Nanobody substitutions against a cyclomaltodextrinase C-terminal domain

The site posed a problem of mixed chemistry: its strands offered aromatic and aliphatic side chains, interspersed with charges and bordered by loops. A binder had to cover the greasy parts while accommodating the polar groups around them. The target was a cyclomaltodextrinase C-terminal domain-containing protein from Bacteroidota, possibly represented by just one domain, and the binder was a 113-residue nanobody.

Target sequence: MKHYVLQKGVYVYERYLDNKNILVFMNGTSNDVEINLDRYAESIKNRQSGKDVISGRTVSLDNTLKLSPKEILILE

Starting nanobody: QVQLQESGGGLVQPGGSLRLSCAASGTDSRLEFMGWYRQAPGKERELVASISPDGFTRYAESVEGRFTISRDNVKNTLYLQMNSLKPEDTAMYYCRDFLRKSWGQGTQVTVSS

Folding the sequences together gives this model.
């Protein structure tokens, strides 16, 4: 599992379960945050989107990812 | 590799309280990213609350201020404290392990006079 700490309360995890790559983005703050996805390119590799396990919605993985306060995205 | 078992549901009057439990067992039962969902008759299953490994919580607007998600990492048990219950909270409540994409069987909560 790769674990990135961007700033206080903002985390990015990469978890491998049953040979599946799962990316977790977490905003534990009270503010909107925007995460630059360039530094996770190895983990994202050629994916343009992911499906959020929590909500079931499809999330774009282009340049940036915006997270609302307290939002957790678990992308498969 | 993880089994989830909910308990604590039942019949309660409006304004009452219930505490749901979700016990995790199996070879890899450590609680990480967990949540509670509910499904009322004729409606889609909706997220009620979630909690991260670091303890950050998020709630559906309809339950914020009334419900509290928590966990006991020693017992590998997830909780949902439900206060000030309303008839619209009537639903089957499900525990979910997001990383393992596991569901419990559900526990019924019925709020009626």
């Amino acid at each position: 599992m790769k674990h990135y700490v961007l700033q206080k309360g903002v985390y990015v995890y990469e978890r491998y379960l049953d040979n599946k790559n799962i990316l977790v983005f977490m905003n534990g703050t009270s503010n909107d945050v925007e995460i630059n996805l360039d530094r996770y390119a190895e983990s994202i590799k050629n994916r343009q989107s992911g499906k959020d396990v929590i909500s079931g919605r499809t999330v774009s993985l282009d340049n940036t990812l915006k997270l609302s306060p307290k939002e957790i995205l678990i992308l498969e | 590799q993880v089994q989830l078992q909910e308990s604590g549901g039942g019949l309660v009057q409006p304004g009452g309280s219930l505490r749901l439990s979700c016990a995790a067992s199996g070879t890899d039962s450590r609680l990480e990213f967990m949540g509670w969902y509910r499904q009322a008759p004729g409606k889609e299953r909706e997220l009620v609350a979630s909690i991260s490994p670091d303890g950050f919580t998020r709630y559906a607007e309809s339950v914020e201020g009334r419900f509290t998600i928590s966990r006991d990492n020693v017992k590998n048990t997830l909780y949902l404290q439900m206060n000030s219950l309303k008839p619209e909270d009537t639903a089957m409540y499900y525990c979910r392990d997001f990383l393992r994409k596991s569901w419990g069987q559900g526990t019924q909560v019925t709020v009626s006079s």

All structures and effects described here were computed, and none was confirmed by experiment. Numbering runs sequentially along each chain, with no antibody scheme. Substitutions always refer to the nanobody, and each variant was built on and compared with the best design so far.

The first variant changed S to Y at position 50, in CDR2, where the serine only grazed target I72. This was predicted to improve binding, and it was kept. The tyrosine lay against target I54 and I72 and hydrogen-bonded to the I72 backbone. It probably filled space the serine had left empty, with a ring for the aliphatic surface and a hydroxyl for the main chain.

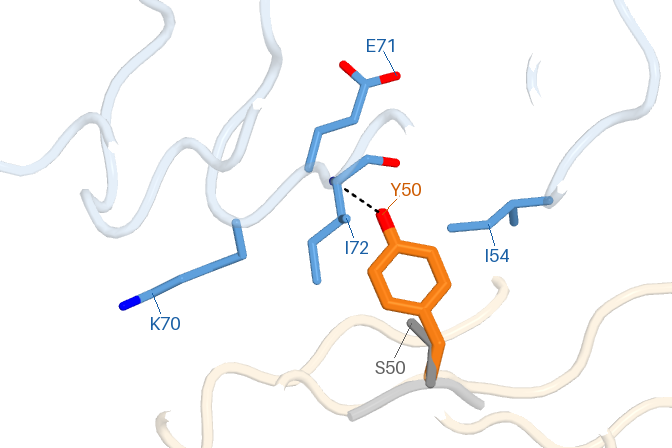
S to Y at position 50, with the old side chain in gray, the new one in orange, and target I54, K70, E71 and I72 in blue. These views use one predicted model apiece and draw its polar contacts as dashes; the discussion ignores those that don't recur across predictions.

Next came S to V at position 52 in CDR2, together with L to E at position 99 in CDR3. The serine had lightly touched target M26 and I72, and the leucine had rested on target R15. The pair was expected to hurt severely and was dropped. No reliable pose emerged, so contacts could not explain the loss or assign it to either substitution.

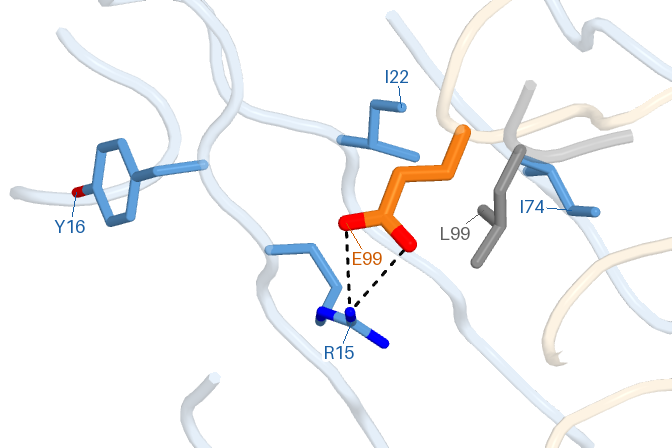
L to E at position 99, with target R15, Y16, I22 and I74.

In CDR2, F to V at position 56 removed a ring that lay on target M26, G28 and K70. The change was computed to be favorable and was carried forward. Valine retained the M26 and K70 contacts. Elsewhere, binder Y50 gained a hydrogen bond to the target K70 backbone, binder L99 reached target I74, and binder R100 no longer sat near the like charge of target R15. The smaller side chain may have let the whole nanobody settle better.

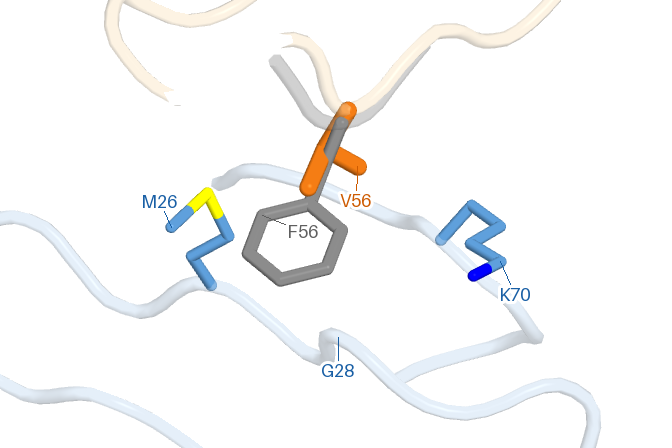
F to V at position 56, with target M26, G28 and K70.

Another variant combined F to T at position 33, in CDR1, with Y to H at position 50. The phenylalanine had covered target Y13, V24, I72 and I74, while the tyrosine touched I54, E71 and I72 and bonded to the K70 and I72 backbone. A large drop in affinity was predicted, and the variant was discarded. Threonine reached only I74, histidine made neither backbone bond, and neighboring contacts fell away. Lost hydrophobic cover and lost hydrogen bonds could both have contributed.

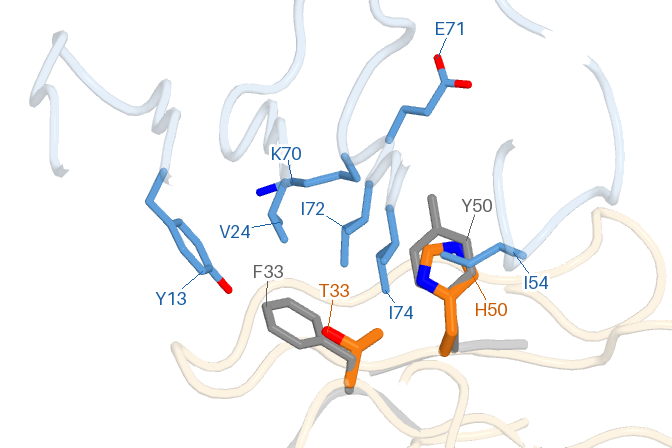
F to T at position 33 and Y to H at position 50, with target Y13, V24, I54, K70, I72 and I74.

R to Y at position 58, in CDR2, replaced an arginine that hydrogen-bonded to the backbone of target P69 and lay along K70 and E71. This was predicted to destabilize the complex, so arginine stayed. The tyrosine found no lasting contact, and although binder D54 gained a hydrogen bond to target Y13, binder L99 lost target I74. A rigid ring seemed a poor replacement for a flexible donor at this loop.

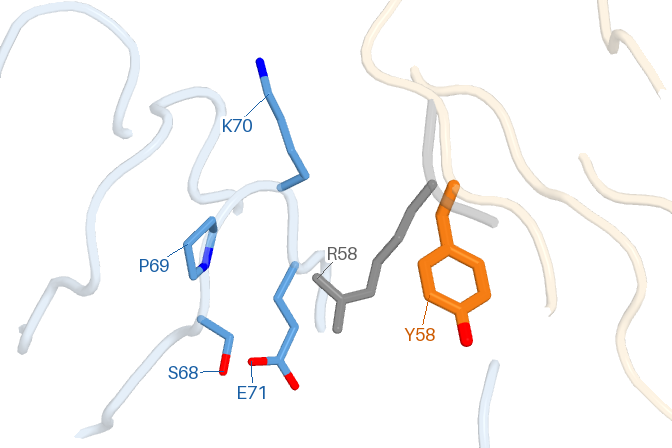
R to Y at position 58, with target S68, P69, K70 and E71.

E to D at position 32, in CDR1, was then paired with V to Y at position 56. The glutamate had formed a salt bridge with target R15, and the valine had touched M26 and K70. Together they were expected to reduce affinity sharply and were not retained. Aspartate preserved the bridge, and tyrosine bonded to target Y11 while contacting M26 and G28, but binder R58 lost its bond to target P69. Restored bulk at position 56 was a plausible cause, though it was not isolated.

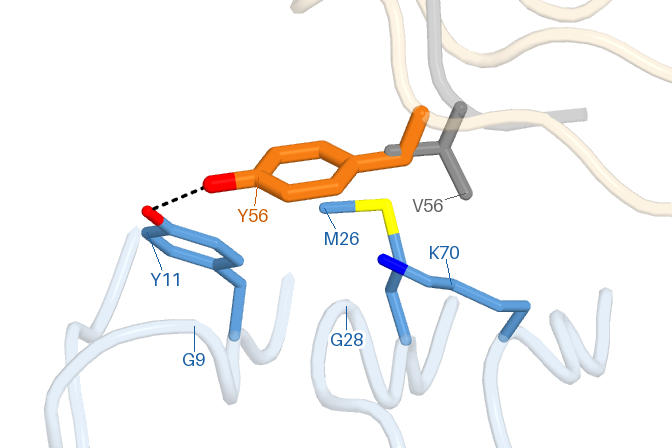
V to Y at position 56, with target Y11, M26, G28 and K70.

Two CDR2 substitutions followed, D to Q at position 54 and R to K at position 58. The aspartate had only brushed target Y13 and M26, whereas the arginine held the P69 backbone and touched K70 and E71. The combination was expected to enhance affinity, and both were adopted. Glutamine packed against target M26, and lysine kept the P69 bond and K70 contact while adding a hydrogen bond to S68. A neutral side chain beside methionine and a well-placed amine at the loop were both reasonable explanations, and their shares remained unknown.

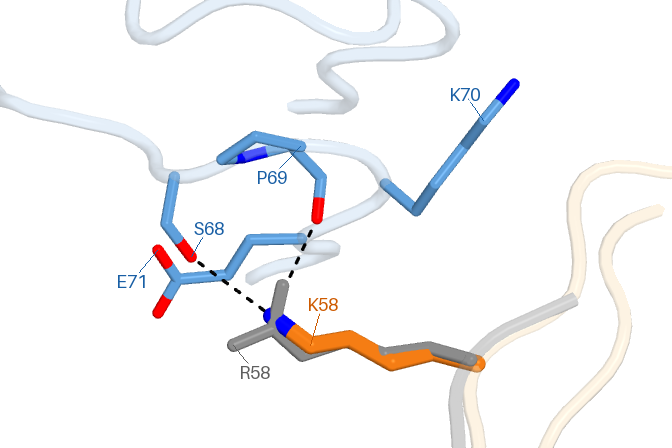
R to K at position 58, with target S68, P69, K70 and E71.

F to Y at position 33 and Y to F at position 50 added a hydroxyl to one ring and removed it from another. The first ring had covered target Y13, V24, I72 and I74, and the second had touched I54 and I72 and bonded to the K70 and I72 backbone. The exchange was computed to be strongly unfavorable and was set aside. Binder Y33 kept only target V24 and I74, while binder F50 added I74 but lost both hydrogen bonds. Binder K58 also released target P69. The hydroxyl may have been unwelcome at one position, missed at the other, or both.

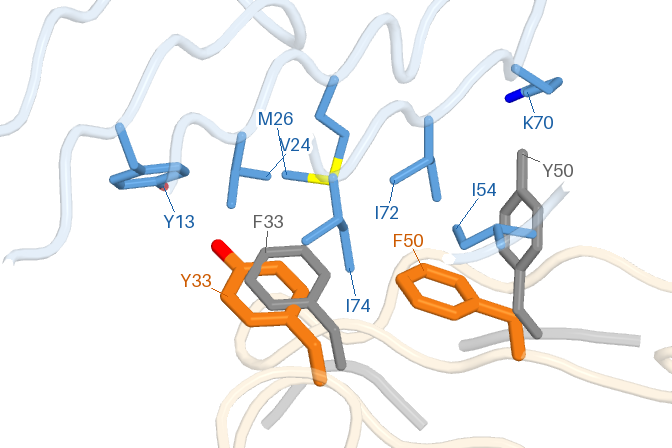
F to Y at position 33 and Y to F at position 50, with target Y13, V24, I54, K70, I72 and I74.

T to A at position 57, in CDR2, came with K to Q at position 101, in CDR3. The threonine had skimmed target K70, and the lysine had touched V53 and formed a salt bridge with E76, close to the like charge of K20. Predicted binding was essentially unchanged, and neither was kept. Alanine still skimmed K70, while glutamine held V53 and hydrogen-bonded to E76. Relief from repulsion may have offset the lost bridge.

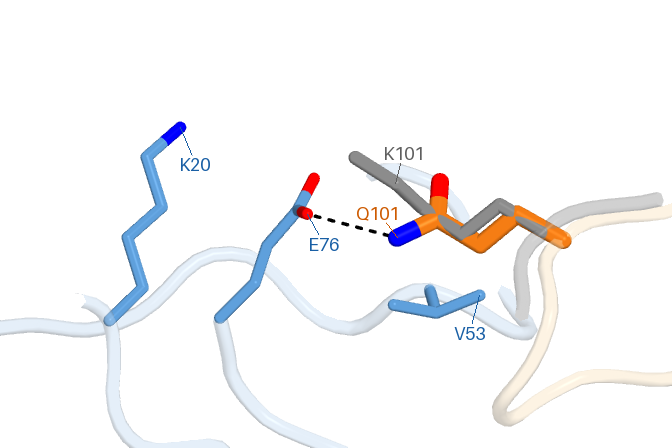
K to Q at position 101, with target K20, V53 and E76.

F to L at position 98, in CDR3, altered a residue that sat on target V53, I54 and I74. This was expected neither to help nor to hurt, so phenylalanine remained. Leucine gave up V53 but kept both isoleucines, suggesting that an aliphatic side chain could serve this patch about as well as a ring.

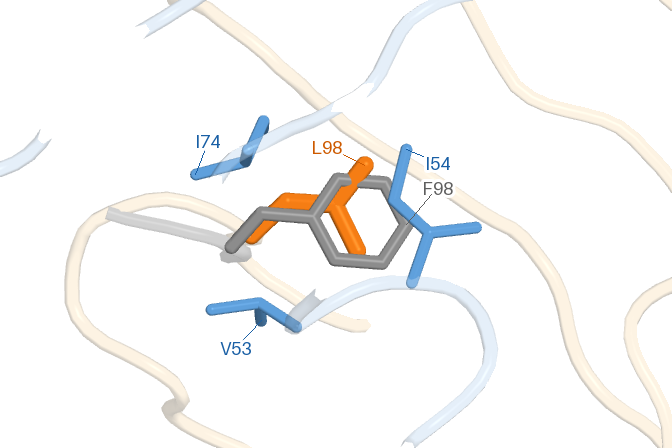
F to L at position 98, with target V53, I54 and I74.

S to A at position 29 changed a CDR1 residue with no persistent target contact. The computed effect was negligible, and the substitution was left out. Alanine likewise stayed clear of the target, which probably explained the indifference.

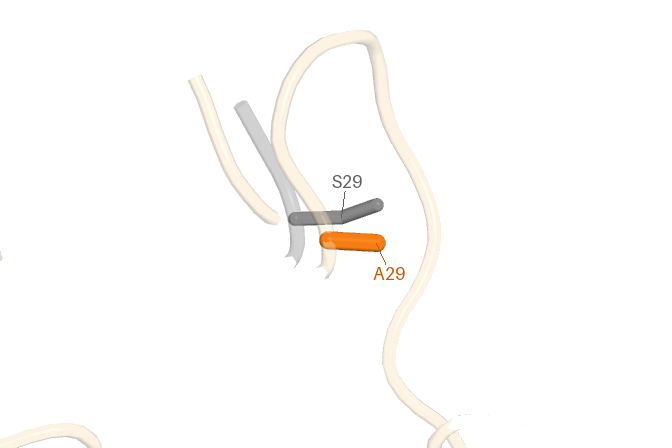
S to A at position 29, with no target residue near enough to be drawn.

Y to M at position 50 was tried with S to T at position 52. The tyrosine had supplied its two backbone bonds and packing on target I54 and I72, and the serine had grazed M26 and I72. The pair was predicted to impair binding greatly and was abandoned. Methionine kept the packing without the bonds, and threonine pressed on M26. Binder F33, L47 and V56 each lost a contact, so crowding at position 52 may have compounded the missing hydroxyl.

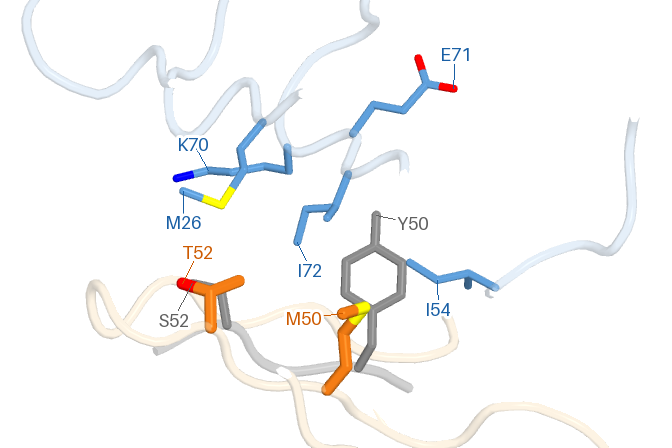
Y to M at position 50 and S to T at position 52, with target M26, I54, K70, E71 and I72.

S to I at position 52, on its own, again replaced the serine that lay just within reach of target M26 and I72. It was predicted to destabilize the complex substantially, and serine stayed. Isoleucine packed on both residues, but the pose moved: binder F33 left target I72 and I74, and binder Y50 lost its bond to target K70. The branched side chain apparently acted as a wedge, as valine and threonine may have done earlier.

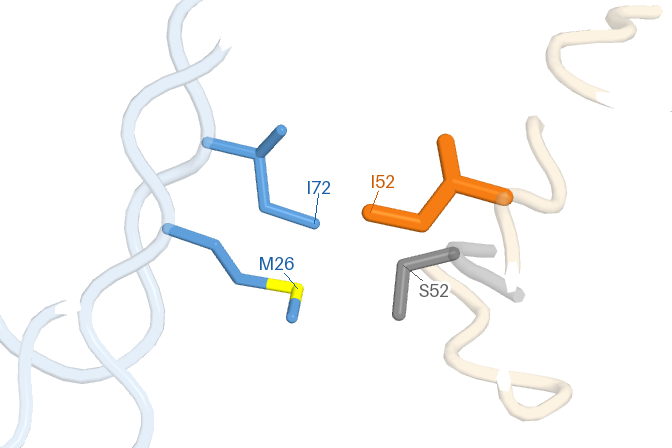
S to I at position 52, with target M26 and I72.

E to D at position 32 returned alongside T to I at position 57. The glutamate had bridged to target R15, and the threonine had made only glancing contact with K70. Expected affinity stayed about level, and neither was adopted. This time aspartate had no stable contact, while isoleucine remained peripheral. The salt bridge therefore looked dispensable, which pointed further toward tyrosine at position 56 as the cause of the earlier loss.

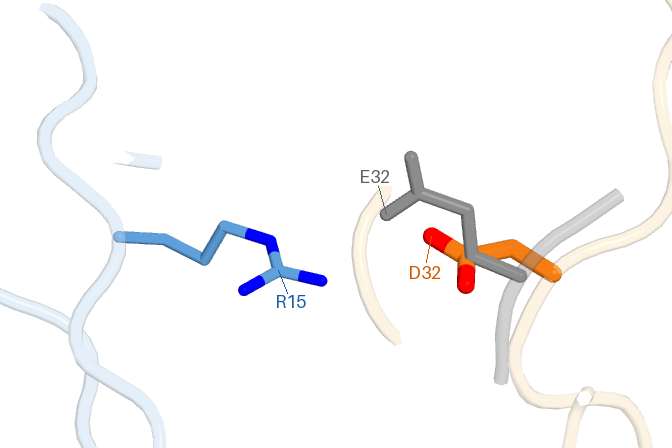
E to D at position 32, with target R15.

K to L at position 58 removed the amine that bonded to target S68 and the P69 backbone, on a side chain lying against K70. This was expected to hurt considerably, so lysine was retained. Leucine packed on target M26, K70 and I72 in a shifted pose, where binder F33 lost target I72 and I74 and framework Y37 lost its bond to the target I54 backbone. The new hydrophobic contacts apparently could not replace a polar anchor.

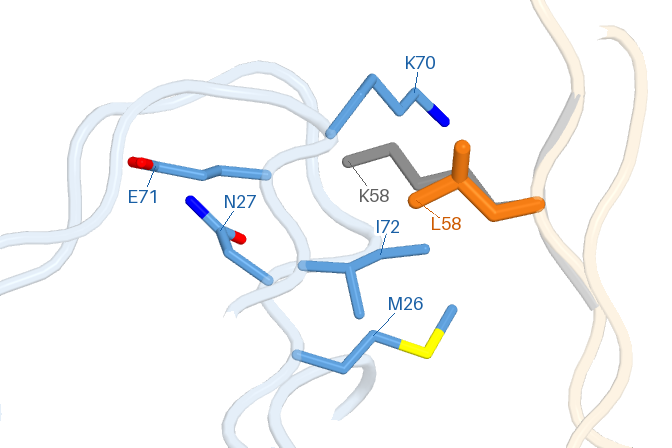
K to L at position 58, with the old binder laid onto the new pose and target M26, N27, K70, E71 and I72 drawn.

S to G at position 52 was combined with F to L at position 98. The serine had made its faint contacts with target M26 and I72, and the phenylalanine had covered V53, I54 and I74. This variant was predicted to stabilize the complex, and both substitutions were kept. Glycine only grazed I72, and leucine held the two isoleucines. Binder P53 now packed on target Y13 and M26, and binder Q54 reached target Y11. Since the leucine alone had been neutral, glycine was the likelier source of the gain, perhaps by letting CDR2 lie closer.

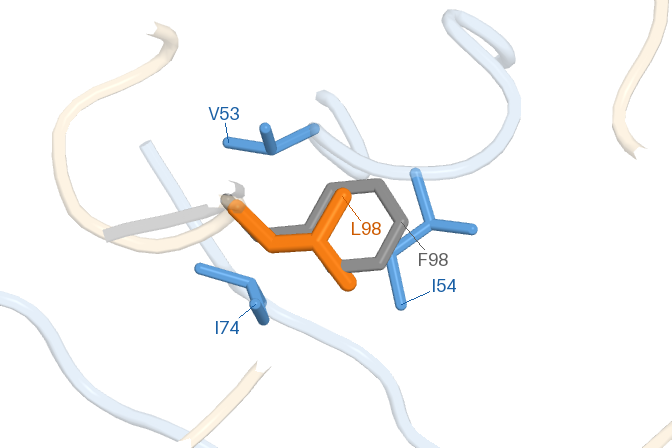
F to L at position 98, with target V53, I54 and I74.

That variant was the best design overall, with a confidently modelled interface and far better predicted binding than the start. It carried Y50, G52, Q54, V56, K58 and L98 as its substitutions.

Final nanobody: QVQLQESGGGLVQPGGSLRLSCAASGTDSRLEFMGWYRQAPGKERELVAYIGPQGVTKYAESVEGRFTISRDNVKNTLYLQMNSLKPEDTAMYYCRDLLRKSWGQGTQVTVSS

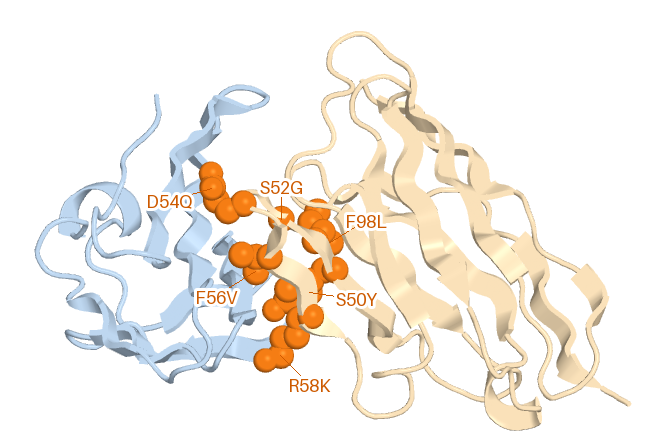
The whole final complex, with the target in pale blue, the binder in pale orange, and side chains that differ from the start as orange spheres.

The predictions favored hydrophobic cover of the target's strands, secured by hydrogen bonds to its backbone. Binder F33 spanned target Y13, V24, I72 and I74, and binder Y50 combined packing on target I54 and I72 with bonds to K70 and I72. Every variant replacing either fared much worse, although always with two substitutions at once. Position 58 favored a flexible, positively charged donor for the target loop at S68 and P69, and position 98 accepted phenylalanine or leucine. Binder Y37 and R96 bonded to the backbone of target I54 and V53, respectively, but were never varied.

Near target M26, the predictions favored compact side chains: glycine at binder position 52 and valine at 56. The choices to avoid were branched residues at 52, rings at 56, and leucine or tyrosine at 58, even where they added local contacts. Positions 29 and 57, and the salt bridges from 32 and 101, appeared to matter little in the substitutions tried.